Mutating a minibinder against a bacterial RES domain-containing protein

Target, a bacterial RES domain-containing protein: MKLYRLTKTRYLSSAWSGYGAREGGGRWNNVGVSMVYASETASLTMLEILVHLQSAATLDAYTLLCVEVPDGLIQWIDVTQLPENWRAAEAPAALREIGDAWISSGESVALRIPSALSPVEHNFLLNPDHPAFTELASRASHIPFMFDSRFGTAHS

Starting binder: MTIREQLRLLKRLIRAHARERYGDDAEAIAALVRWLKGEVRERFRVNKGASEEDLAFLMDDAGDE

The predicted pose of the binder on its target:
């Protein structure tokens, strides 16, 4: 299965480390837990990044990463275990506990989670500490990307 | 990037994404576009302090041309 991740090109060397999530926490991880976030489609990862981009953000060059993960290394989250407010803009702590427990389990390379943004699509959590992860990530494709503000402003 | 510029890019990306997912199914495209705009609106209102004018721009169907 192909999974997509968007990272600033200047951070490409650490794109698969989970460092950003470990430092700042995320919707599905507490601070101190290394986790890599990916999406079902390239356009979903672009939407996910852009909705969280700071208004004073530097629009750096990005790299679109595509990693192929064998289906046997993907678990699906049990959506019946999610709290009723799992889609809230402020993620409930229970989501971070679920993500942390999955990382600690080492059971799979990827966990398929529902997207809080898109009701018909999924995001994926990737475990950078899983034994199979480094080789899969080493085979990822890289595509230069910019949030094409020049096309967005017209007058190109 | 200003808030208005971010919303302009999001309008175009939302529509392009919905078309890629649903092809020529106009009802499904419109439904996903409406849903995604609603989610973006709430996040920009709560987390970025977007003005009512910026949020109205986001919700306007004709504004990305």
């Amino acid at each position: 299965m192909k999974l997509y991740r968007l990272t600033k090109t200047r951070y490409l060397s650490s794109a698969w480390s989970g460092y950003g999530a470990r430092e700042g926490g995320g919707r599905w991880n507490n601070v101190g837990v290394s986790m890599v976030y990916a999406s079902e489609t390239a356009s979903l990862t672009m939407l996910e990044i852009l909705v969280h981009l700071q208004s004073a953000a530097t629009l750096d060059a990005y790299t679109l990463l595509c990693v192929e993960v064998p289906d046997g290394l993907i678990q699906w989250i049990d959506v019946t275990q999610l709290p009723e407010n799992w889609r809230a803009a402020e993620a409930p702590a229970a989501l971070r506990e679920i993500g942390d427990a999955w990382i600690s389990s080492g059971e799979s390379v990827a966990l398929r989670i529902p997207s809080a943004l898109s009701p018909v699509e999924h995001n994926f959590l990737l475990n950078p500490d899983h034994p199979a992860f480094t080789e899969l990530a080493s085979r990822a494709s890289h595509i230069p990307f910019m949030f094409d503000s020049r096309f967005g402003t017209a007058h190109s | 990037m200003t808030i208005r510029e971010q919303l302009r890019l999001l309008k175009r990306l939302i529509r392009a994404h919905a078309r890629e997912r649903y092809g020529d199914d106009a009802e499904a495209i419109a439904a996903l576009v409406r849903w995604l705009k609603g989610e973006v609106r709430e996040r920009f209102r709560v987390n970025k302090g977007a003005s009512e004018e910026d949020l109205a721009f986001l919700m306007d169907d004709a504004g990305d041309e």

All the structures and effects on binding described here are computed predictions, and none is a laboratory measurement.

1. Q: Tyr22, in the binder's first helix, only grazes target Val120. Is Tyr22→Pro a good idea or a bad one for binding? A: A bad one; predicted binding drops far below that of the starting design. The complex cannot be modelled reliably. Proline lacks a backbone amide hydrogen and may disrupt the helix, though losing the tyrosine could matter in itself.

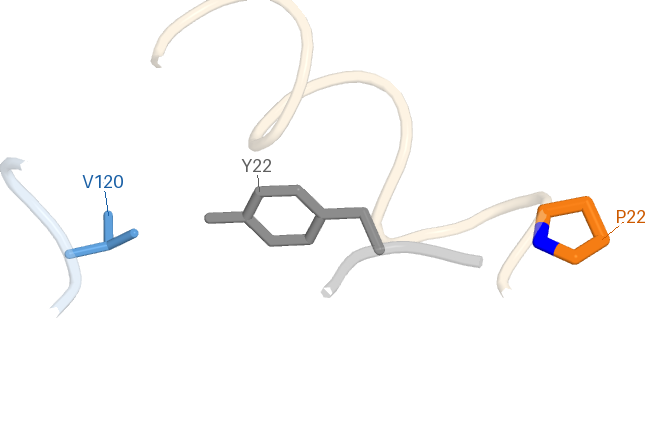
Tyr22→Pro near target Val120, laid onto the earlier design's pose, with the old side chain gray, the new one orange and target residues blue. Only one of the repeated predictions is pictured each time, with dashes for its possible hydrogen bonds; the description keeps to bonds found in a majority of the models.

2. Q: Take the same Tyr22, lightly touching target Val120. Would you expect Tyr22→Asn to improve, impair or maintain binding? A: It likely impairs it severely. Again no dependable binding arrangement emerges. So faint a contact hardly explains either loss; perhaps the aromatic ring supports the binder's own fold.

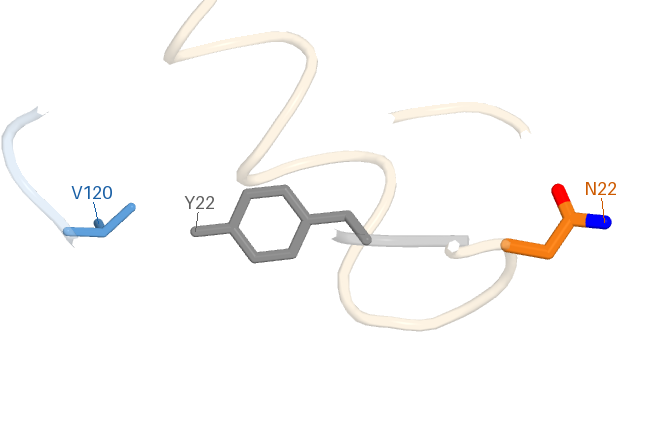
Tyr22→Asn near target Val120, laid onto the earlier design's pose.

3. Q: Glu39, in the binder's second helix, forms a salt bridge with target Arg87 and rests against target Leu117. Where does Glu39→Met land relative to the running best, still the starting design? A: Above it in predicted binding, and it is carried forward. Met39 gives up the salt bridge but stays against Leu117. Binder Arg43 now reaches Leu117 too and hydrogen-bonds to the backbone of Arg87. Binder Arg8 meets target Phe151, while binder Leu10 and Phe44 leave target Val51. An uncharged side chain may suit this partly nonpolar spot better.

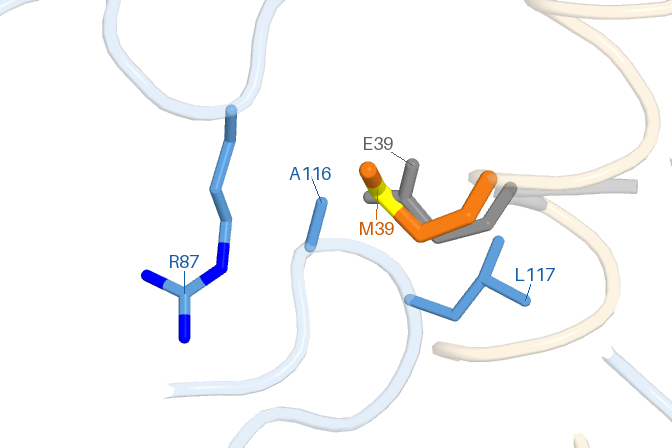
Glu39→Met with target Arg87, Ala116 and Leu117.

4. Q: Leu9, in the binder's first helix, lies against target Leu50 and Phe151. Does Leu9→Met improve binding? A: Yes, in the prediction, and this becomes the running best. Met9 touches target Leu50 and Phe147. Binder Gln6 gains a hydrogen bond to the backbone of target Leu53, and binder Leu10 and Phe44 return to target Val51, although Arg8 leaves Phe151. Flexible methionine may settle more easily into this hydrophobic patch.

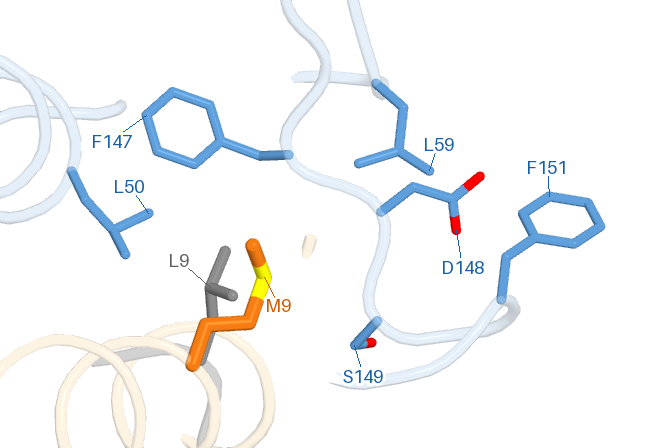
Leu9→Met with target Leu50, Leu59, Phe147 and Phe151 among the residues drawn.

5. Q: Met1, in the binder's opening loop, makes backbone-to-backbone hydrogen bonds with target Ser55 and Ala57 and touches target Leu59. Met1→Phe: good idea or bad? A: Bad; computed binding falls sharply. Phe1 contacts target Thr58 and Leu59 and keeps a backbone hydrogen bond to Ser55, but the bond to Ala57 is gone. Binder Phe44 and Val46 also lose target Val51 and Ala89, respectively. The rigid ring may pull the chain's end out of its backbone pairing.

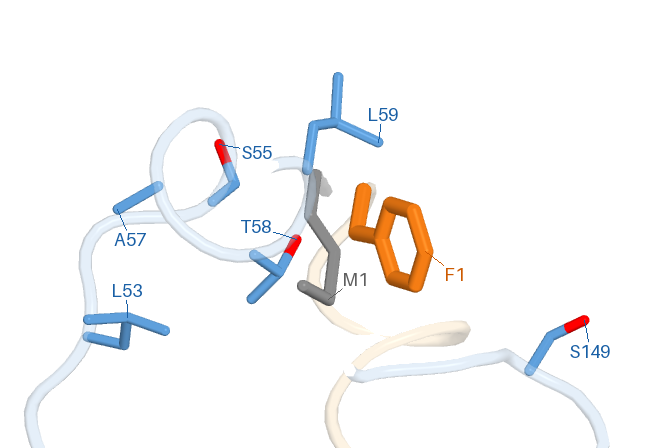
Met1→Phe with target Ser55, Ala57, Thr58 and Leu59 among the residues drawn.

6. Q: In the binder's first helix, Met9 touches target Leu50 and Phe147, and Leu13 touches target Met46 and Leu47. Do Met9→Asn and Leu13→Arg together improve, impair or maintain binding? A: They likely impair it greatly. The prediction finds no convincing placement for the binder. Putting polar and charged groups against a hydrophobic surface is probably costly, but the two mutations' effects cannot be separated.

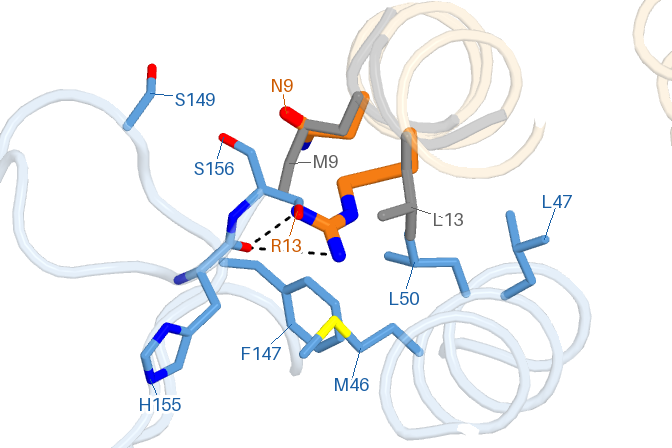
Met9→Asn and Leu13→Arg with target Met46, Leu47, Leu50 and Phe147 among the residues drawn.

7. Q: Ile14, also in the binder's first helix, just brushes target Leu47. Where does Ile14→Tyr land against the running best? A: Far below it in predicted binding. The binder's position becomes uncertain, so there are no new contacts to interpret. Tyrosine may be too bulky here, crowding either the interface or the binder's own core.

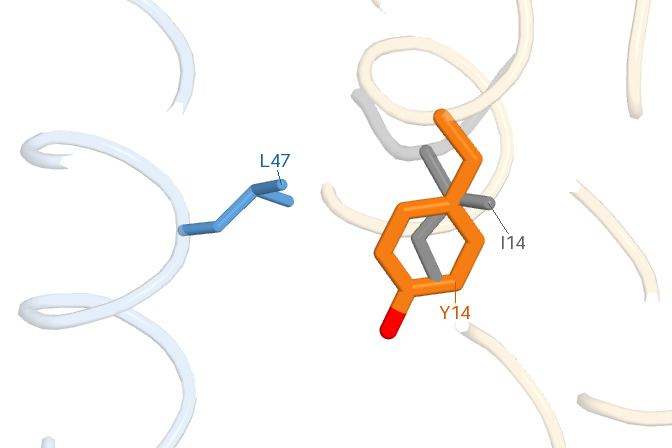
Ile14→Tyr with target Leu47.

8. Q: Arg21, late in the binder's first helix, lies against target Val120 and Glu121 and hydrogen-bonds to the Val120 backbone. Does Arg21→Lys improve binding? A: Yes, predicted binding rises, and Lys21 is kept. It still touches both residues, without the hydrogen bond. Binder Leu32 gains contact with Val120, and binder Trp35 with target Arg87. Lysine preserves the positive charge near Glu121, and its slimmer tip may let the second helix settle closer.

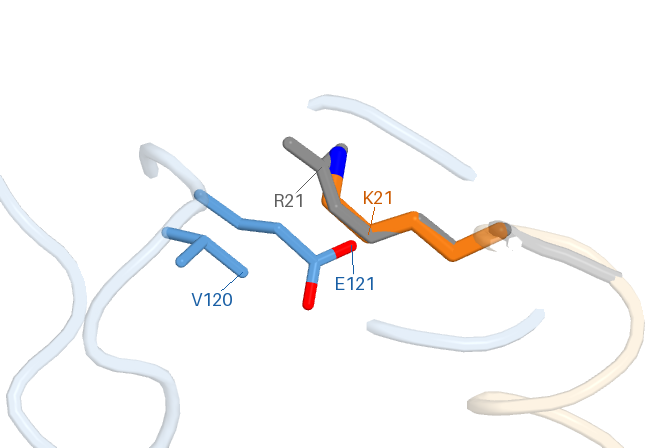
Arg21→Lys with target Val120 and Glu121.

9. Q: In the running best, binder Met9 nestles among target Leu50, Leu59, Phe147 and Phe151. Is the reversal Met9→Leu a good idea or a bad one? A: A bad one; expected affinity drops. Leu9 touches only target Leu50 and Ser149. Binder Gln6 trades its hydrogen bonds to the backbone of target Leu50 and Leu53 for one to that of target Gln54, and binder Lys48 bonds to the target's Val51 backbone. Leucine apparently covers less of the hydrophobic patch and shifts the neighboring bonds.

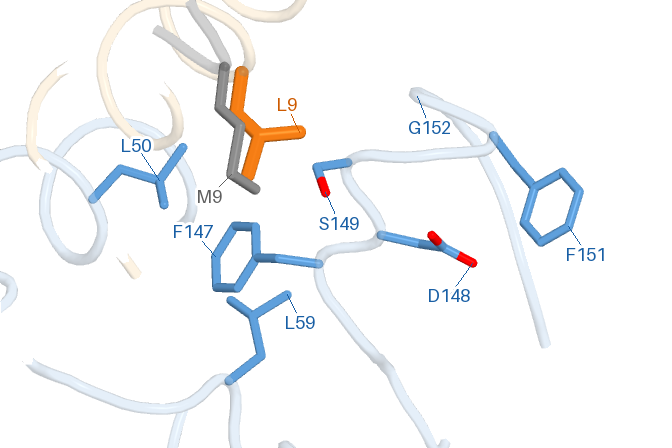
Met9→Leu with target Leu50, Leu59, Phe147, Ser149 and Phe151 among the residues drawn.

10. Q: Arg43, in the binder's second helix, touches target Val51, Ala89 and Leu117 and hydrogen-bonds to the backbone of target Arg87. It also sits near the like charge of target Arg27. Should Arg43→Asn improve, impair or maintain binding? A: It likely impairs it badly. No trustworthy complex is predicted. Asparagine is probably too short to replace those contacts, a loss that seems to outweigh any relief from repulsion.

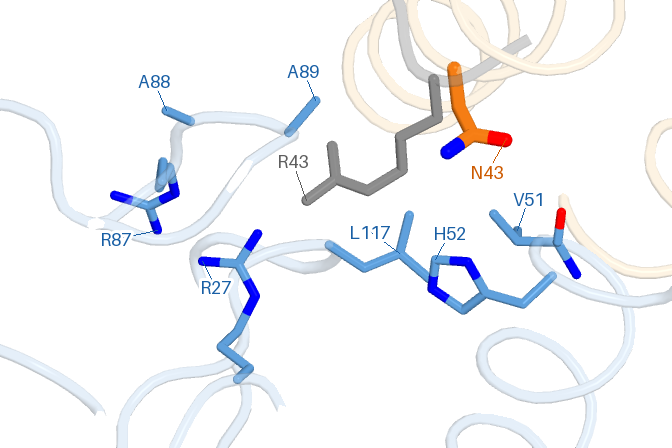
Arg43→Asn with target Arg27, Val51, Arg87, Ala89 and Leu117 among the residues drawn.

11. Q: In the binder's first helix, Gln6 hydrogen-bonds to the backbone of target Leu50 and Leu53, while Met9 touches target Leu50, Leu59, Phe147 and Phe151. Where does Gln6→His with Met9→Leu land relative to the running best? A: Above it in computed binding, and both mutations are carried forward. His6 hydrogen-bonds to the Leu50 backbone and to target Ser55, and lies against Leu50, Leu53 and Ser55. Leu9 touches only Leu50. Binder Met1, Leu13 and Leu36 pick up target Ser55, Leu50 and Leu47, respectively, while binder His17 leaves Leu47. Since Met9→Leu alone was unfavorable in design 9, the gain points to histidine, whose ring can both pack and hydrogen-bond.

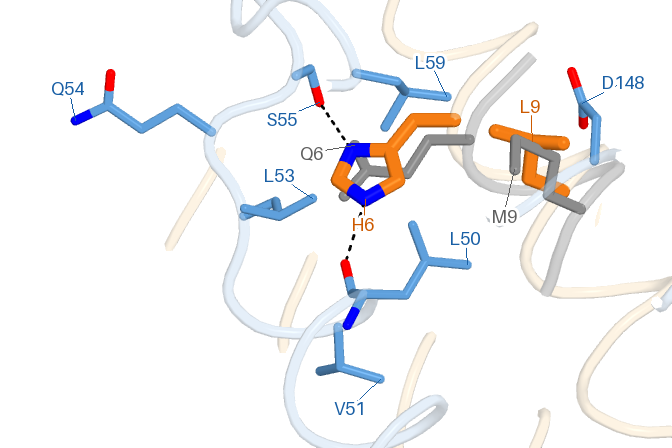
Gln6→His and Met9→Leu with target Leu50, Leu53, Ser55 and Leu59 among the residues drawn.

12. Q: Binder Met39 rests against target Leu117. Does Met39→Gln improve binding? A: No, it is predicted to be roughly neutral, so Met39 stays. Gln39 keeps the Leu117 contact, though binder Leu32 loses target Pro119. Glutamine resembles the original glutamate without its charge, which suggests that the gain in design 3 owed more to removing that charge than to methionine itself.

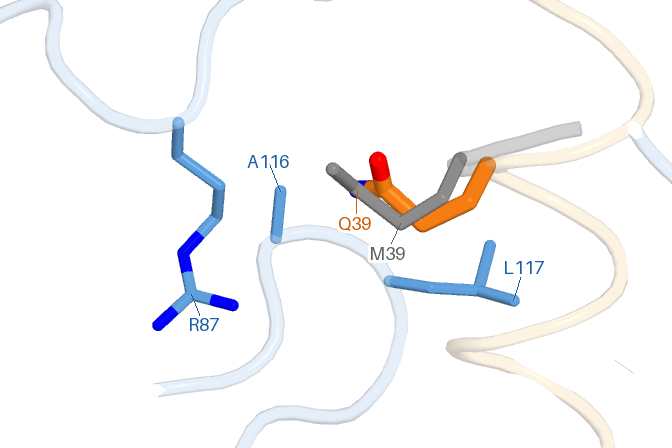
Met39→Gln with target Arg87, Ala116 and Leu117.

13. Q: Binder Arg43, still close to target Arg27, bonds to the backbone of target Arg87 and touches target Ala89 and Leu117. How about Arg43→Leu: good idea or bad? A: Bad; modelled binding is much weaker. Leu43 touches target Val51 and keeps none of arginine's interactions. A hydrophobic side chain alone seems a poor substitute for arginine's reach and hydrogen-bonding tip.

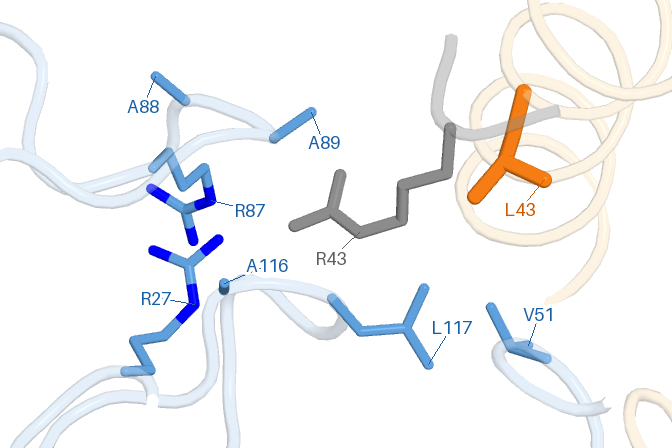
Arg43→Leu with target Arg27, Val51, Arg87, Ala89 and Leu117 among the residues drawn.

14. Q: Start again from binder Arg43, with its hold on target Arg87, Ala89 and Leu117. Is Arg43→Thr likely to improve, impair or maintain binding? A: It likely impairs it, though less drastically than asparagine or leucine. Thr43 only skims target Val51, and binder Leu32 loses target Pro119. All three replacements appear too short to reach the Arg87 backbone. The contacts do not explain why threonine costs less.

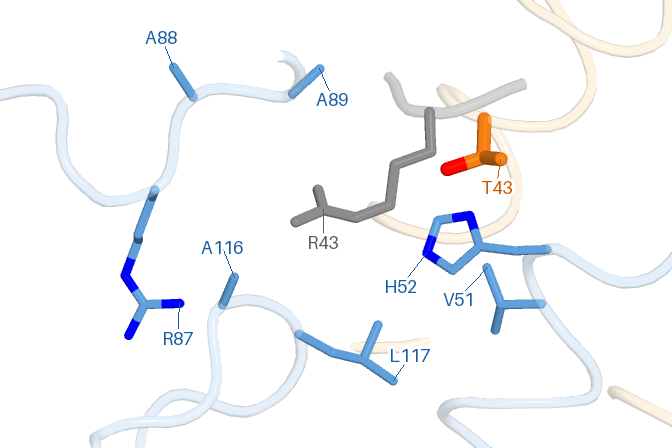
Arg43→Thr with target Val51, Arg87, Ala89 and Leu117 among the residues drawn.

15. Q: Binder His6 hydrogen-bonds to target Ser55 and the Leu50 backbone and touches target Leu53. Phe44, in the binder's second helix, grazes target Val51 and Ser55. Where does His6→Phe with Phe44→Leu land against the running best? A: Far below it in the prediction. The binder finds no well-defined placement. Phenylalanine cannot make histidine's side-chain hydrogen bonds, and the smaller Leu44 may loosen the binder's packing; either or both could be responsible.

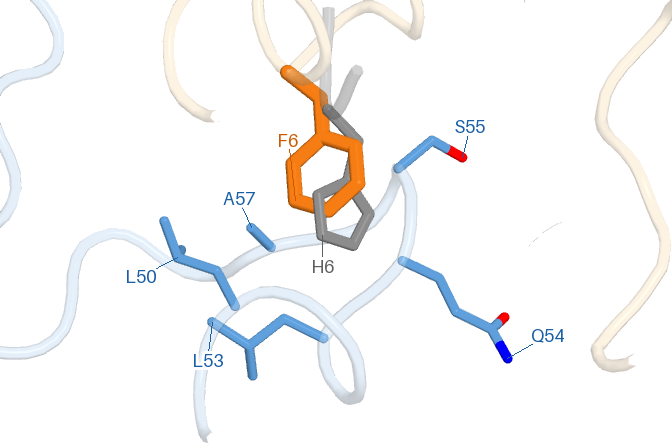
His6→Phe with target Leu50, Leu53, Gln54, Ser55 and Ala57.

16. Q: Leu10, in the binder's first helix, presses against target Leu50 and Val51. Does Leu10→Ala improve binding? A: No, predicted binding gets much worse. Ala10 scarcely reaches Leu50. Binder Ile14 and Val40 move onto target Leu47 and Val51, respectively, but binder His6 loses its hydrogen bond and packing with Leu50, and binder Met1 its backbone bond to target Ala57. Removing this hydrophobic bulk probably leaves a gap that unsettles the neighboring contacts.

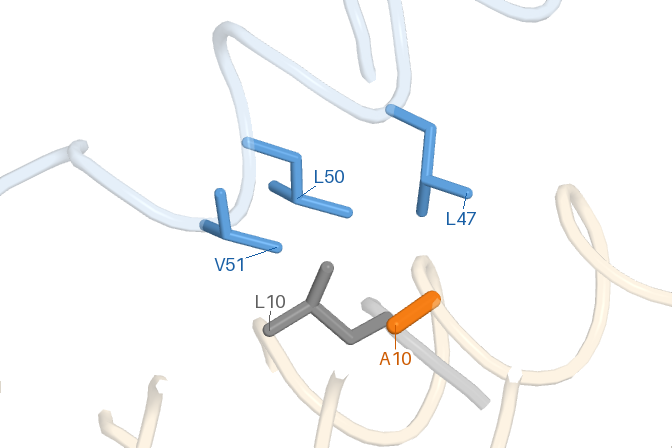
Leu10→Ala with target Leu47, Leu50 and Val51.

17. Q: Glu42, in the binder's second helix, has no lasting contact with the target. Is Glu42→Asp a good idea or a bad one? A: Neither, really. Predicted binding holds steady, and Glu42 stays. Asp42 also makes no consistent contact, so shortening the side chain while keeping its charge presumably matters little.

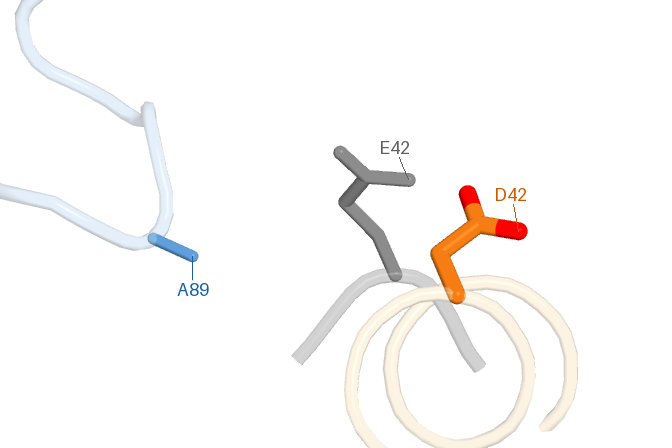
Glu42→Asp with target Ala89.

18. Q: Asn47, in the binder's second helix, lightly touches target Ala89. Will Asn47→Gln improve, impair or maintain binding? A: It likely maintains it, and the running best is unchanged. Gln47 brushes target Glu90 instead. Exchanging one faint contact for another, with the same amide chemistry, probably gains or loses little.

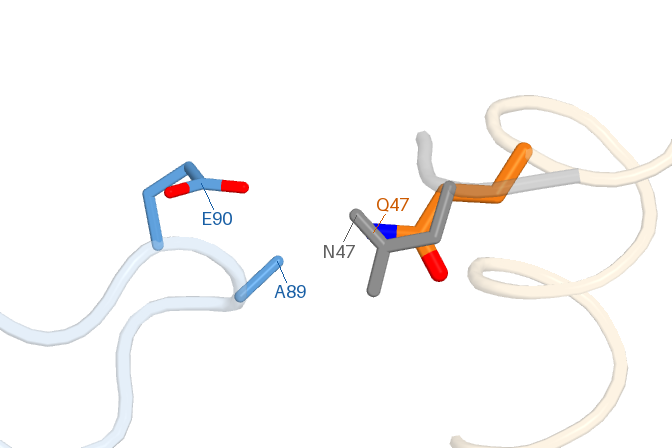
Asn47→Gln with target Ala89 and Glu90.

19. Q: Binder Leu9 now touches just target Leu50. Where does Leu9→Val land relative to the running best? A: On par in predicted binding, so Leu9 remains. Val9 keeps Leu50 and also meets target Phe151. With His6 in place, a smaller hydrophobic side chain appears sufficient here.

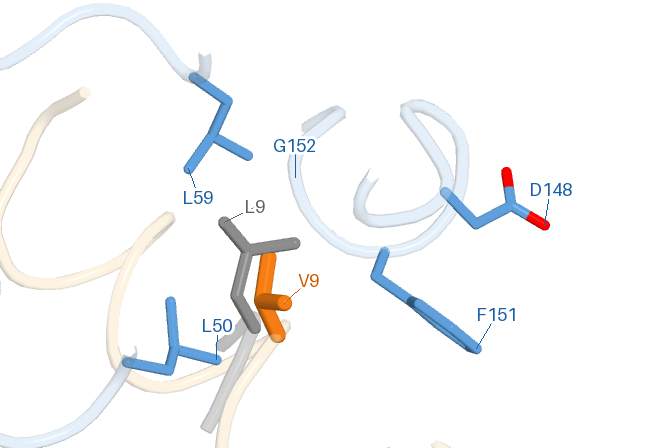
Leu9→Val with target Leu50, Leu59 and Phe151 among the residues drawn.

The best overall is design 11, which carries Gln6→His, Arg21→Lys and Glu39→Met, with position 9 back at its original leucine. Its interface is modelled with confidence, and it is predicted to bind far better than the starting design.

Final binder: MTIREHLRLLKRLIRAHAREKYGDDAEAIAALVRWLKGMVRERFRVNKGASEEDLAFLMDDAGDE

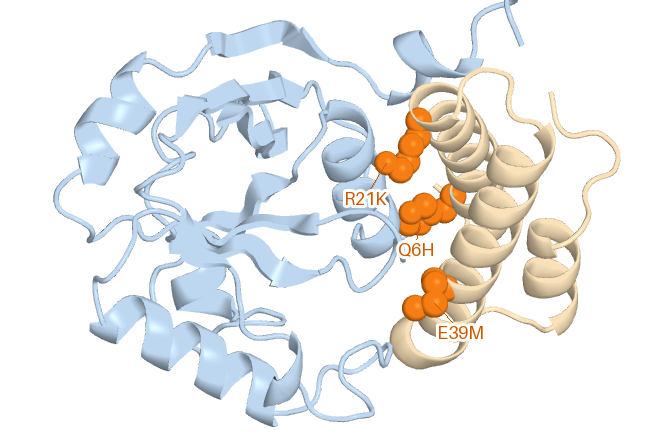
The whole final complex, with the target pale blue, the binder pale orange and the side chains that differ from the start as orange spheres.

What does this target want from a binder? The predictions favor hydrophobic side chains from the first helix against target Met46, Leu47, Leu50 and Val51. That means leucine's bulk at binder position 10, a nonpolar residue at 9 and probably at 13. Nearby, they favor histidine at 6, combining packing with hydrogen bonds, and methionine over phenylalanine at 1, where the backbone pairs with target Ser55 and Ala57.

Around target Leu117 to Glu121, they favor lysine over arginine at binder position 21, an uncharged methionine or glutamine at 39, and arginine at 43, which reaches the target's Arg87 backbone despite the nearby positive charge. Binder His17, Leu32, Trp35, Leu36 and Lys48 also support the modelled interface, though none was varied.

The predictions disfavor shortening Arg43, shrinking Leu10, making positions 9 and 13 polar together, and pairing Phe6 with Leu44. Light contact is no guarantee of freedom either: conservative swaps at 42 and 47 are tolerated, but tyrosine at 14 and proline or asparagine at 22 carry a heavy predicted cost.